The starting design is a 71-residue minibinder that lays its third helix against 2-dehydro-3-deoxygalactonokinase from Gammaproteobacteria.

Starting binder: HLSKRKKELVKEAFEIIDELVEEYPDISEEEVDRFKDQIHEYLGSELEADDIKQRFMYKVLMHGLETGAYQ

Target: MKIACLGWGSLIWKSGPLPVAGEWQTDGPSLPVEFSRVSDGGELATAICMNAPAVPVLWAWLDAETLSVACQALREREGIPEERCDGIGSLLIAGRPTGLLSEWAVERGIEAVIWTGLPPRSASLEGRVPTVDEAIVYLDSLSGEARQHARDYIGQVPEQIDTPYRRVIKDVLGW

Folding the sequences together gives this model.
Amino acid sequence: MKIACLGWGSLIWKSGPLPVAGEWQTDGPSLPVEFSRVSDGGELATAICMNAPAVPVLWAWLDAETLSVACQALREREGIPEERCDGIGSLLIAGRPTGLLSEWAVERGIEAVIWTGLPPRSASLEGRVPTVDEAIVYLDSLSGEARQHARDYIGQVPEQIDTPYRRVIKDVLGW
Amino acid sequence: HLSKRKKELVKEAFEIIDELVEEYPDISEEEVDRFKDQIHEYLGSELEADDIKQRFMYKVLMHGLETGAYQ
Repeated sequence: MKIACLGWGSLIWKSGPLPVAGEWQTDGPSLPVEFSRVSDGGELATAICMNAPAVPVLWAWLDAETLSVACQALREREGIPEERCDGIGSLLIAGRPTGLLSEWAVERGIEAVIWTGLPPRSASLEGRVPTVDEAIVYLDSLSGEARQHARDYIGQVPEQIDTPYRRVIKDVLGW
Repeated sequence: HLSKRKKELVKEAFEIIDELVEEYPDISEEEVDRFKDQIHEYLGSELEADDIKQRFMYKVLMHGLETGAYQ
């Protein structure tokens, strides 16, 4: 099965157990992504985010024989506990109705697509979308190695992931 | 007992489900029931009403992506 993974964050430079085959491609579908997840590691991570403008994400082929194997590898890479039923999204491309992701995939011979489905998170609340002001306050509150880690994360996200929060972070913090 | 704010949220969330059914006519009754169960699960949590709405709208977005219907 021809399986692709979408990427808009650290999967691109730190794939871990995800069996990425080759390089991340820059012609991914445009999806609503924003720097909207305060992670356990302290960085302000990208996540699919309701009401965010769509940006072209990246993608890569996976060396996985089945969708189940691919999803398990991504689940392991994301550290999603066994009891959590969400956090990984998938779409099987087989006689599917017309839609943005299906059309993008068919043009490239992709038969299944997976992605990280971890939601926005702020104030220790899963699913809570921070405002841009809350994101700036959070990042500005960091110091030392924690601040450098968060800055490095944002700097490593490919420039095509050009989001409203990213532009404000650059303007206000110089990142 | 649900607060007035949370009762209003429940009405809004079920309106979103009605819109979802109209937008995705191939959605199954089982999928609709899952969305309703999700609202009830969130209402039993300590989440504030606005956070419940954001979390539910995220689930709707994920459904569109996972069914191939996202435009």

Early in that helix, binder Asp51, Gln54 and Arg55 meet the target loop running from Glu126 to Val129. Further along, binder Met57, Tyr58, Leu61 and Leu65 cover a largely hydrophobic surface, and the tail reaches target Leu100. All structures and binding effects here are computed, and none has been tested by experiment. Each trial edits the template, meaning the best design so far.

## Trial 1: Q54F+Y58V

Binder Gln54 rests on target Val129 and hydrogen-bonds to its backbone, while Tyr58 lies against target Ile48, Pro119 and Pro120 and bonds to the Gly117 backbone. The variant ranks far lower, with no reliable bound pose. Neither new side chain can make those hydrogen bonds, which may contribute, but the edits cannot be judged separately.

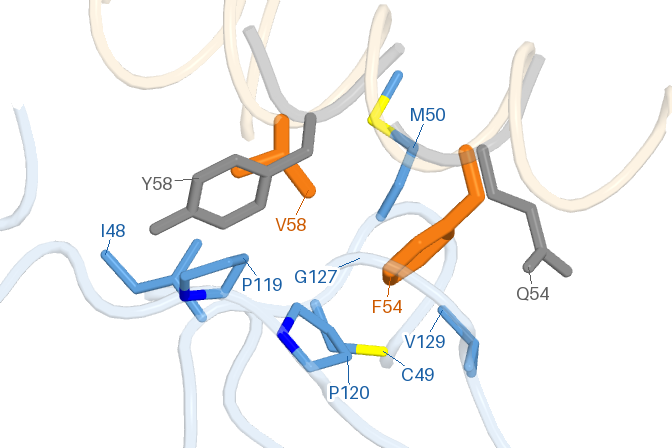
Q54F+Y58V laid onto the template pose, with old side chains gray, new ones orange, and target residues including Ile48, Pro119 and Val129 blue. Here and below, any dashes link polar atoms that lie close in one sampled model; the text counts only contacts that most of the models share.

## Trial 2: L65D

Aspartate replaces binder Leu65, which leans on target Trp115. The modelled interaction gets much weaker, and the binder's placement becomes uncertain. The likely cost is stripping water from a charged group where leucine offered a hydrophobic contact.

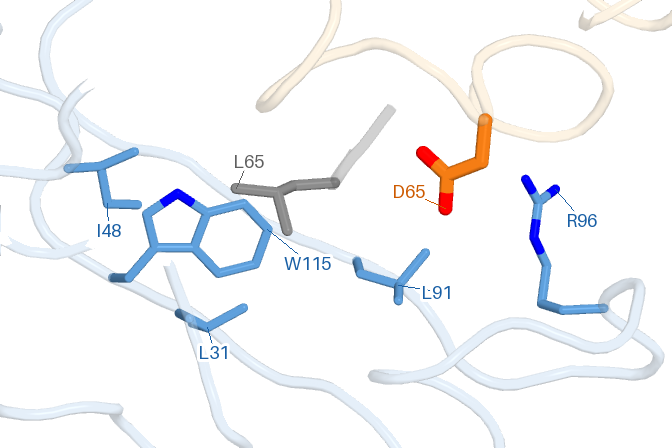
L65D laid onto the template pose, near target Leu31, Ile48 and Trp115.

## Trial 3: L65F+G68F

Phenylalanines replace binder Leu65, against target Trp115, and Gly68, a loop residue that only grazes target Leu91 and its surroundings. The pair is predicted to be strongly deleterious and yields no dependable pose. Either ring might crowd the interface, and losing glycine could also strain the loop.

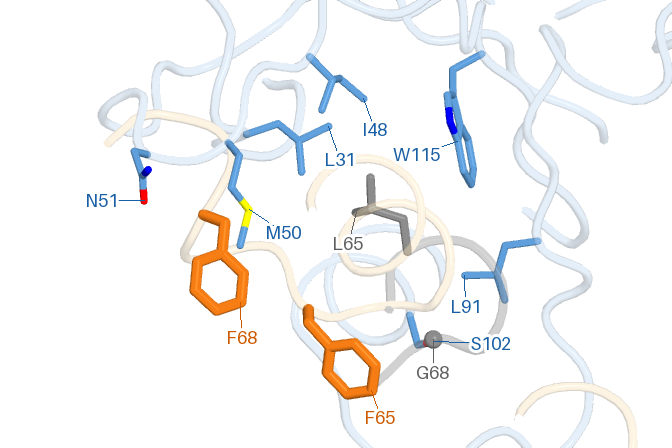
L65F+G68F laid onto the template pose, near target Leu91, Ser102 and Trp115.

## Trial 4: Q54E+M62Q

Binder Gln54 bonds to the target Val129 backbone, whereas Met62 merely brushes target Ile48, Trp115 and Gly117. This variant scores below the template. Glu54 still touches Val129 but bonds to target Asn51 instead, and Gln62 gains a hydrogen bond to Trp115. Glutamate's charge may be unwelcome here, though neither edit is isolated.

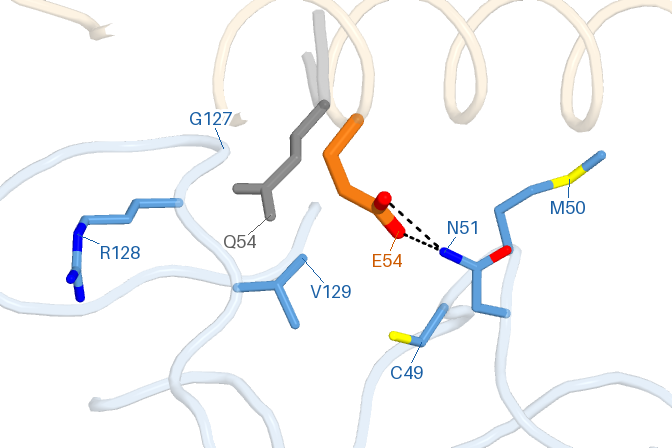
Q54E beside target Asn51, Arg128 and Val129.

## Trial 5: Q71M

The binder's terminal Gln71 hydrogen-bonds to the backbone of target Thr98. Changing it to methionine is predicted to be neutral. Met71 loses the bond and only skims target Gly99 and Leu100, suggesting that this bond at the chain's end contributes little.

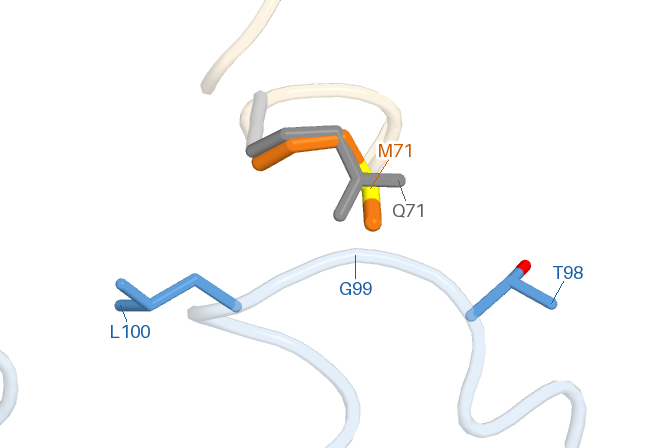
Q71M beside target Thr98, Gly99 and Leu100.

## Trial 6: R55H+L65Y

Binder Arg55 lies along target Glu126 and Gly127, bonding to the Glu126 backbone, and Leu65 meets target Trp115. The edited design ranks far lower and cannot be placed with confidence. Tyrosine may be too bulky or polar for leucine's place, although His55 could share the responsibility.

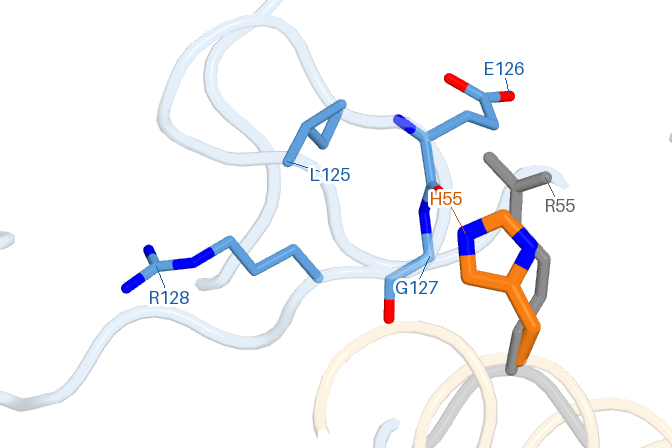
R55H laid onto the template pose, beside target Leu125 through Arg128.

## Trial 7: L65H

Binder Leu65, the neighbour of target Trp115, becomes histidine. The result scores far below the template, again without a trustworthy pose. Taken with L65D, this suggests that the site disfavors polar side chains, even ones that need not carry a charge.

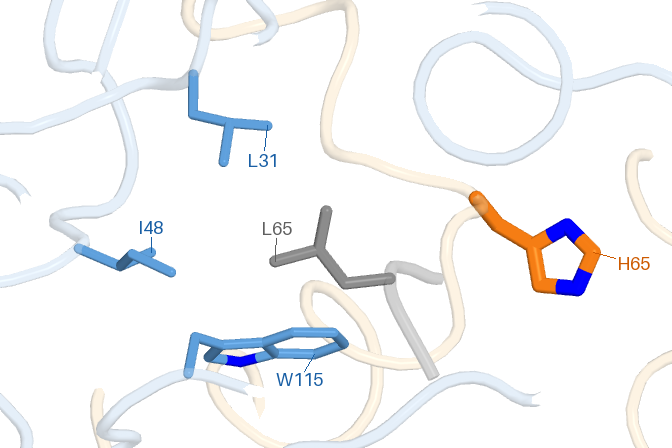
L65H laid onto the template pose, near target Leu31, Ile48 and Trp115.

## Trial 8: D51H+Y58R

Binder Asp51 forms a salt bridge with target Arg128, and Tyr58 covers target Ile48, Pro119 and Pro120. With both replaced, the modelled interaction gets weaker. His51 touches target Gly127 and Arg128 without the salt bridge. Arg58 keeps the Gly117 backbone bond and the Pro119 contact but gives up Ile48 and Pro120. Lost charge pairing, reduced packing or both could explain the drop.

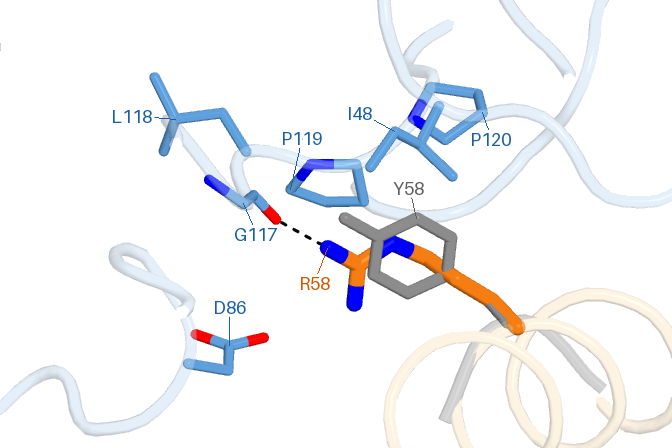
Y58R near target Ile48, Gly117, Pro119 and Pro120.

## Trial 9: L61D+L65A

Binder Leu61 nestles among target Pro32, Ile48 and Met50, one helical turn from Leu65 on target Trp115. These edits are predicted to be strongly deleterious, and no convincing pose emerges. Adding a charge while shortening its neighbour plausibly disrupts the helix's hydrophobic face.

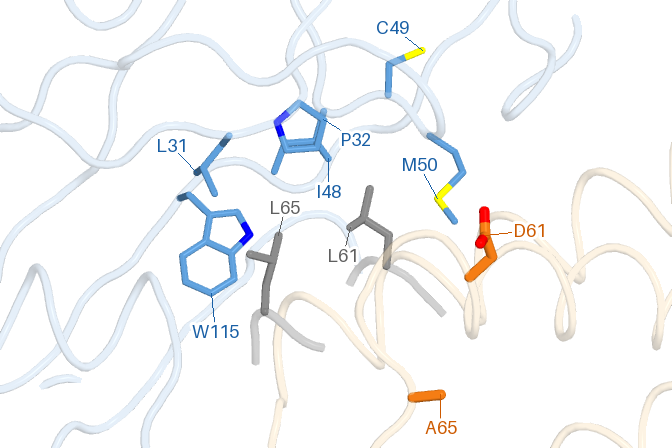
L61D+L65A laid onto the template pose, near target Pro32, Ile48, Met50 and Trp115.

## Trial 10: R55N

Asparagine replaces binder Arg55, which contacts target Glu126 and Gly127. The variant ranks about level with the template, which is retained. Asn55 keeps only the Gly127 contact, and binder Gln54 loses its bond to Val129, while binder Glu46 and Leu47 reach target Leu125 and Arg128, respectively. Arginine seems dispensable, perhaps because these gains offset the losses.

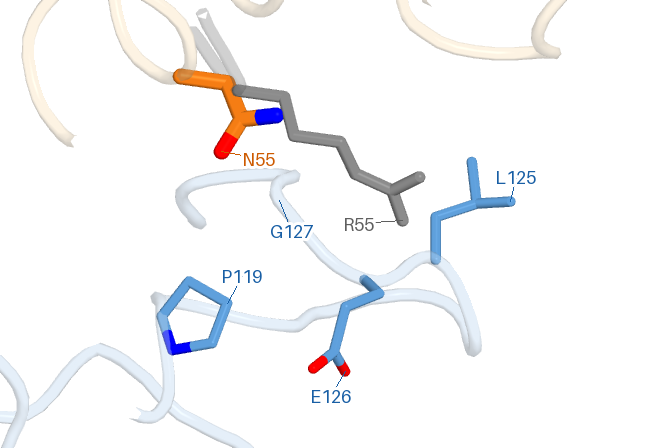
R55N near target Pro119, Glu126 and Gly127.

## Trial 11: Y70F

Binder Tyr70 sits against target Leu31, Pro32 and Leu100, sharing a backbone-to-backbone hydrogen bond with Leu100. Without its hydroxyl, the design ranks lower. Phe70 preserves that bond and the Leu31 contact but loses the packing against Pro32 and Leu100, so the hydroxyl may help seat the ring.

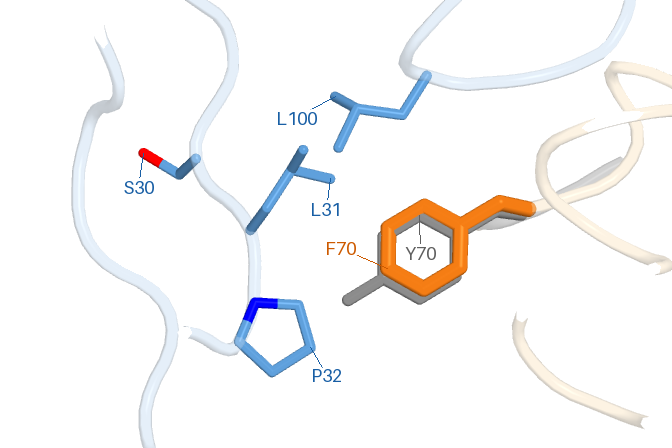
Y70F among target Leu31, Pro32 and Leu100.

## Trial 12: Y58M+L65V

Methionine replaces binder Tyr58, which spans target Ile48, Pro119 and Pro120, and valine replaces Leu65 on target Trp115. The modelled interaction gets much weaker, leaving the pose unresolved. Both replacements are hydrophobic, so shape, reach or tyrosine's hydrogen bond probably matters too.

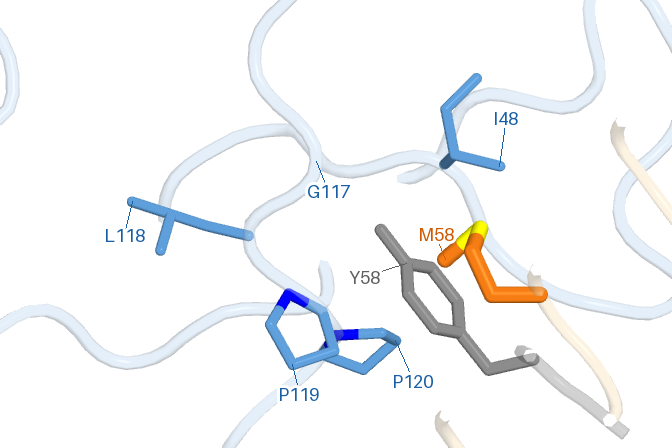
Y58M near target Ile48, Gly117, Pro119 and Pro120.

## Trial 13: F14Y

Phe14, in the binder's first helix, has no lasting contact with the target. Adding a hydroxyl is predicted to be beneficial, and this variant becomes the template. Tyr14 makes no steady contact either. Elsewhere, binder Leu47 meets target Arg128, Arg55 touches target Pro119 and nears the like-charged Arg84, and Gln54 loses its bond to Val129. These mixed shifts do not clearly explain the gain.

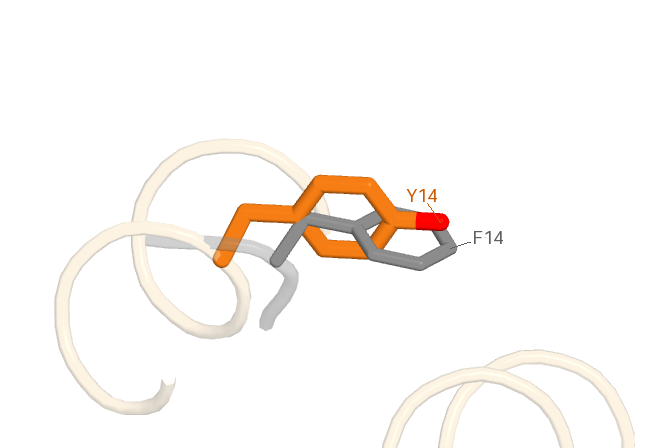
F14Y, with no target residue near enough to draw.

## Trial 14: R55M+M62Q

In this template, binder Arg55 touches target Pro119 and Gly127 close to target Arg84, and Met62 rests on target Ile48 and Trp115. The pair scores above the template and is carried forward. Met55 touches Gly127, and Gln62 hydrogen-bonds to Trp115. Binder Arg34, Gln38 and Tyr42 gain contacts with target Cys85, Glu126 and Leu125, respectively, while Leu47 leaves Arg128.

Relief of repulsion from Arg84 is a plausible reason. M62Q also appeared in the lower-ranking trial 4, so its own contribution remains unclear.

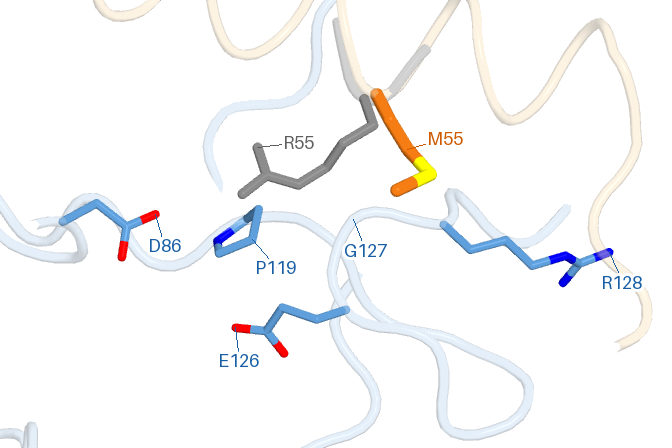
R55M near target Pro119, Glu126 and Gly127.

## Trial 15: G64K

Binder Gly64 lies within the third helix and has no steady target contact. With lysine there, the design ranks higher and becomes the template. Lys64 also lacks a steady partner, but binder Leu2 and Val10 now touch target Ser124 and Leu125, respectively, and Tyr14 bonds to the target Glu126 backbone. The contacts just gained by Arg34, Gln38 and Tyr42 disappear. Lysine favors helices more than glycine does, so the benefit may be indirect.

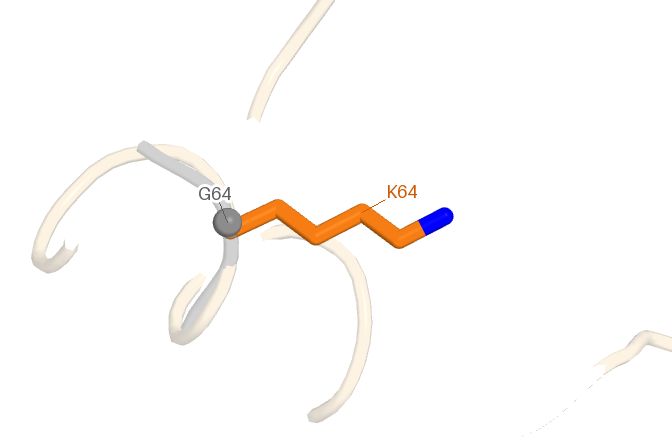
G64K, with no target residue near enough to draw.

## What the predictions favor

The best design carries F14Y+R55M+M62Q+G64K, ranks far higher than the start, and has a confidently predicted interface.

Final binder: HLSKRKKELVKEAYEIIDELVEEYPDISEEEVDRFKDQIHEYLGSELEADDIKQMFMYKVLQHKLETGAYQ

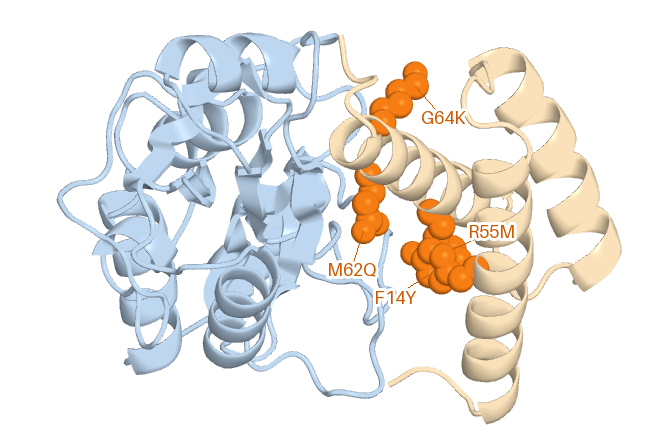
The final complex, with the target pale blue, the binder pale orange and the changed side chains as orange spheres.

The predictions favor keeping the binder's original hydrophobic face: Tyr58 on target Pro119 and Pro120 with its bond to Gly117, Leu61 among Pro32, Ile48 and Met50, and Leu65 against Ile48 and Trp115. They also favor tyrosine over phenylalanine at 70, an acid at 51 to pair with target Arg128, and glutamine at 54 for the Val129 backbone. Single edits support Leu65 and Tyr70, while the other preferences rest on paired edits.

The predicted gains come from around this face: tyrosine at 14, a helix-friendly lysine at 64, and uncharged Met55 together with Gln62, although neither of that pair is a main contact in the final model. What the predictions disfavor is charge or polarity in place of Leu65, resizing the central side chains, and giving up the tyrosines at 58 and 70.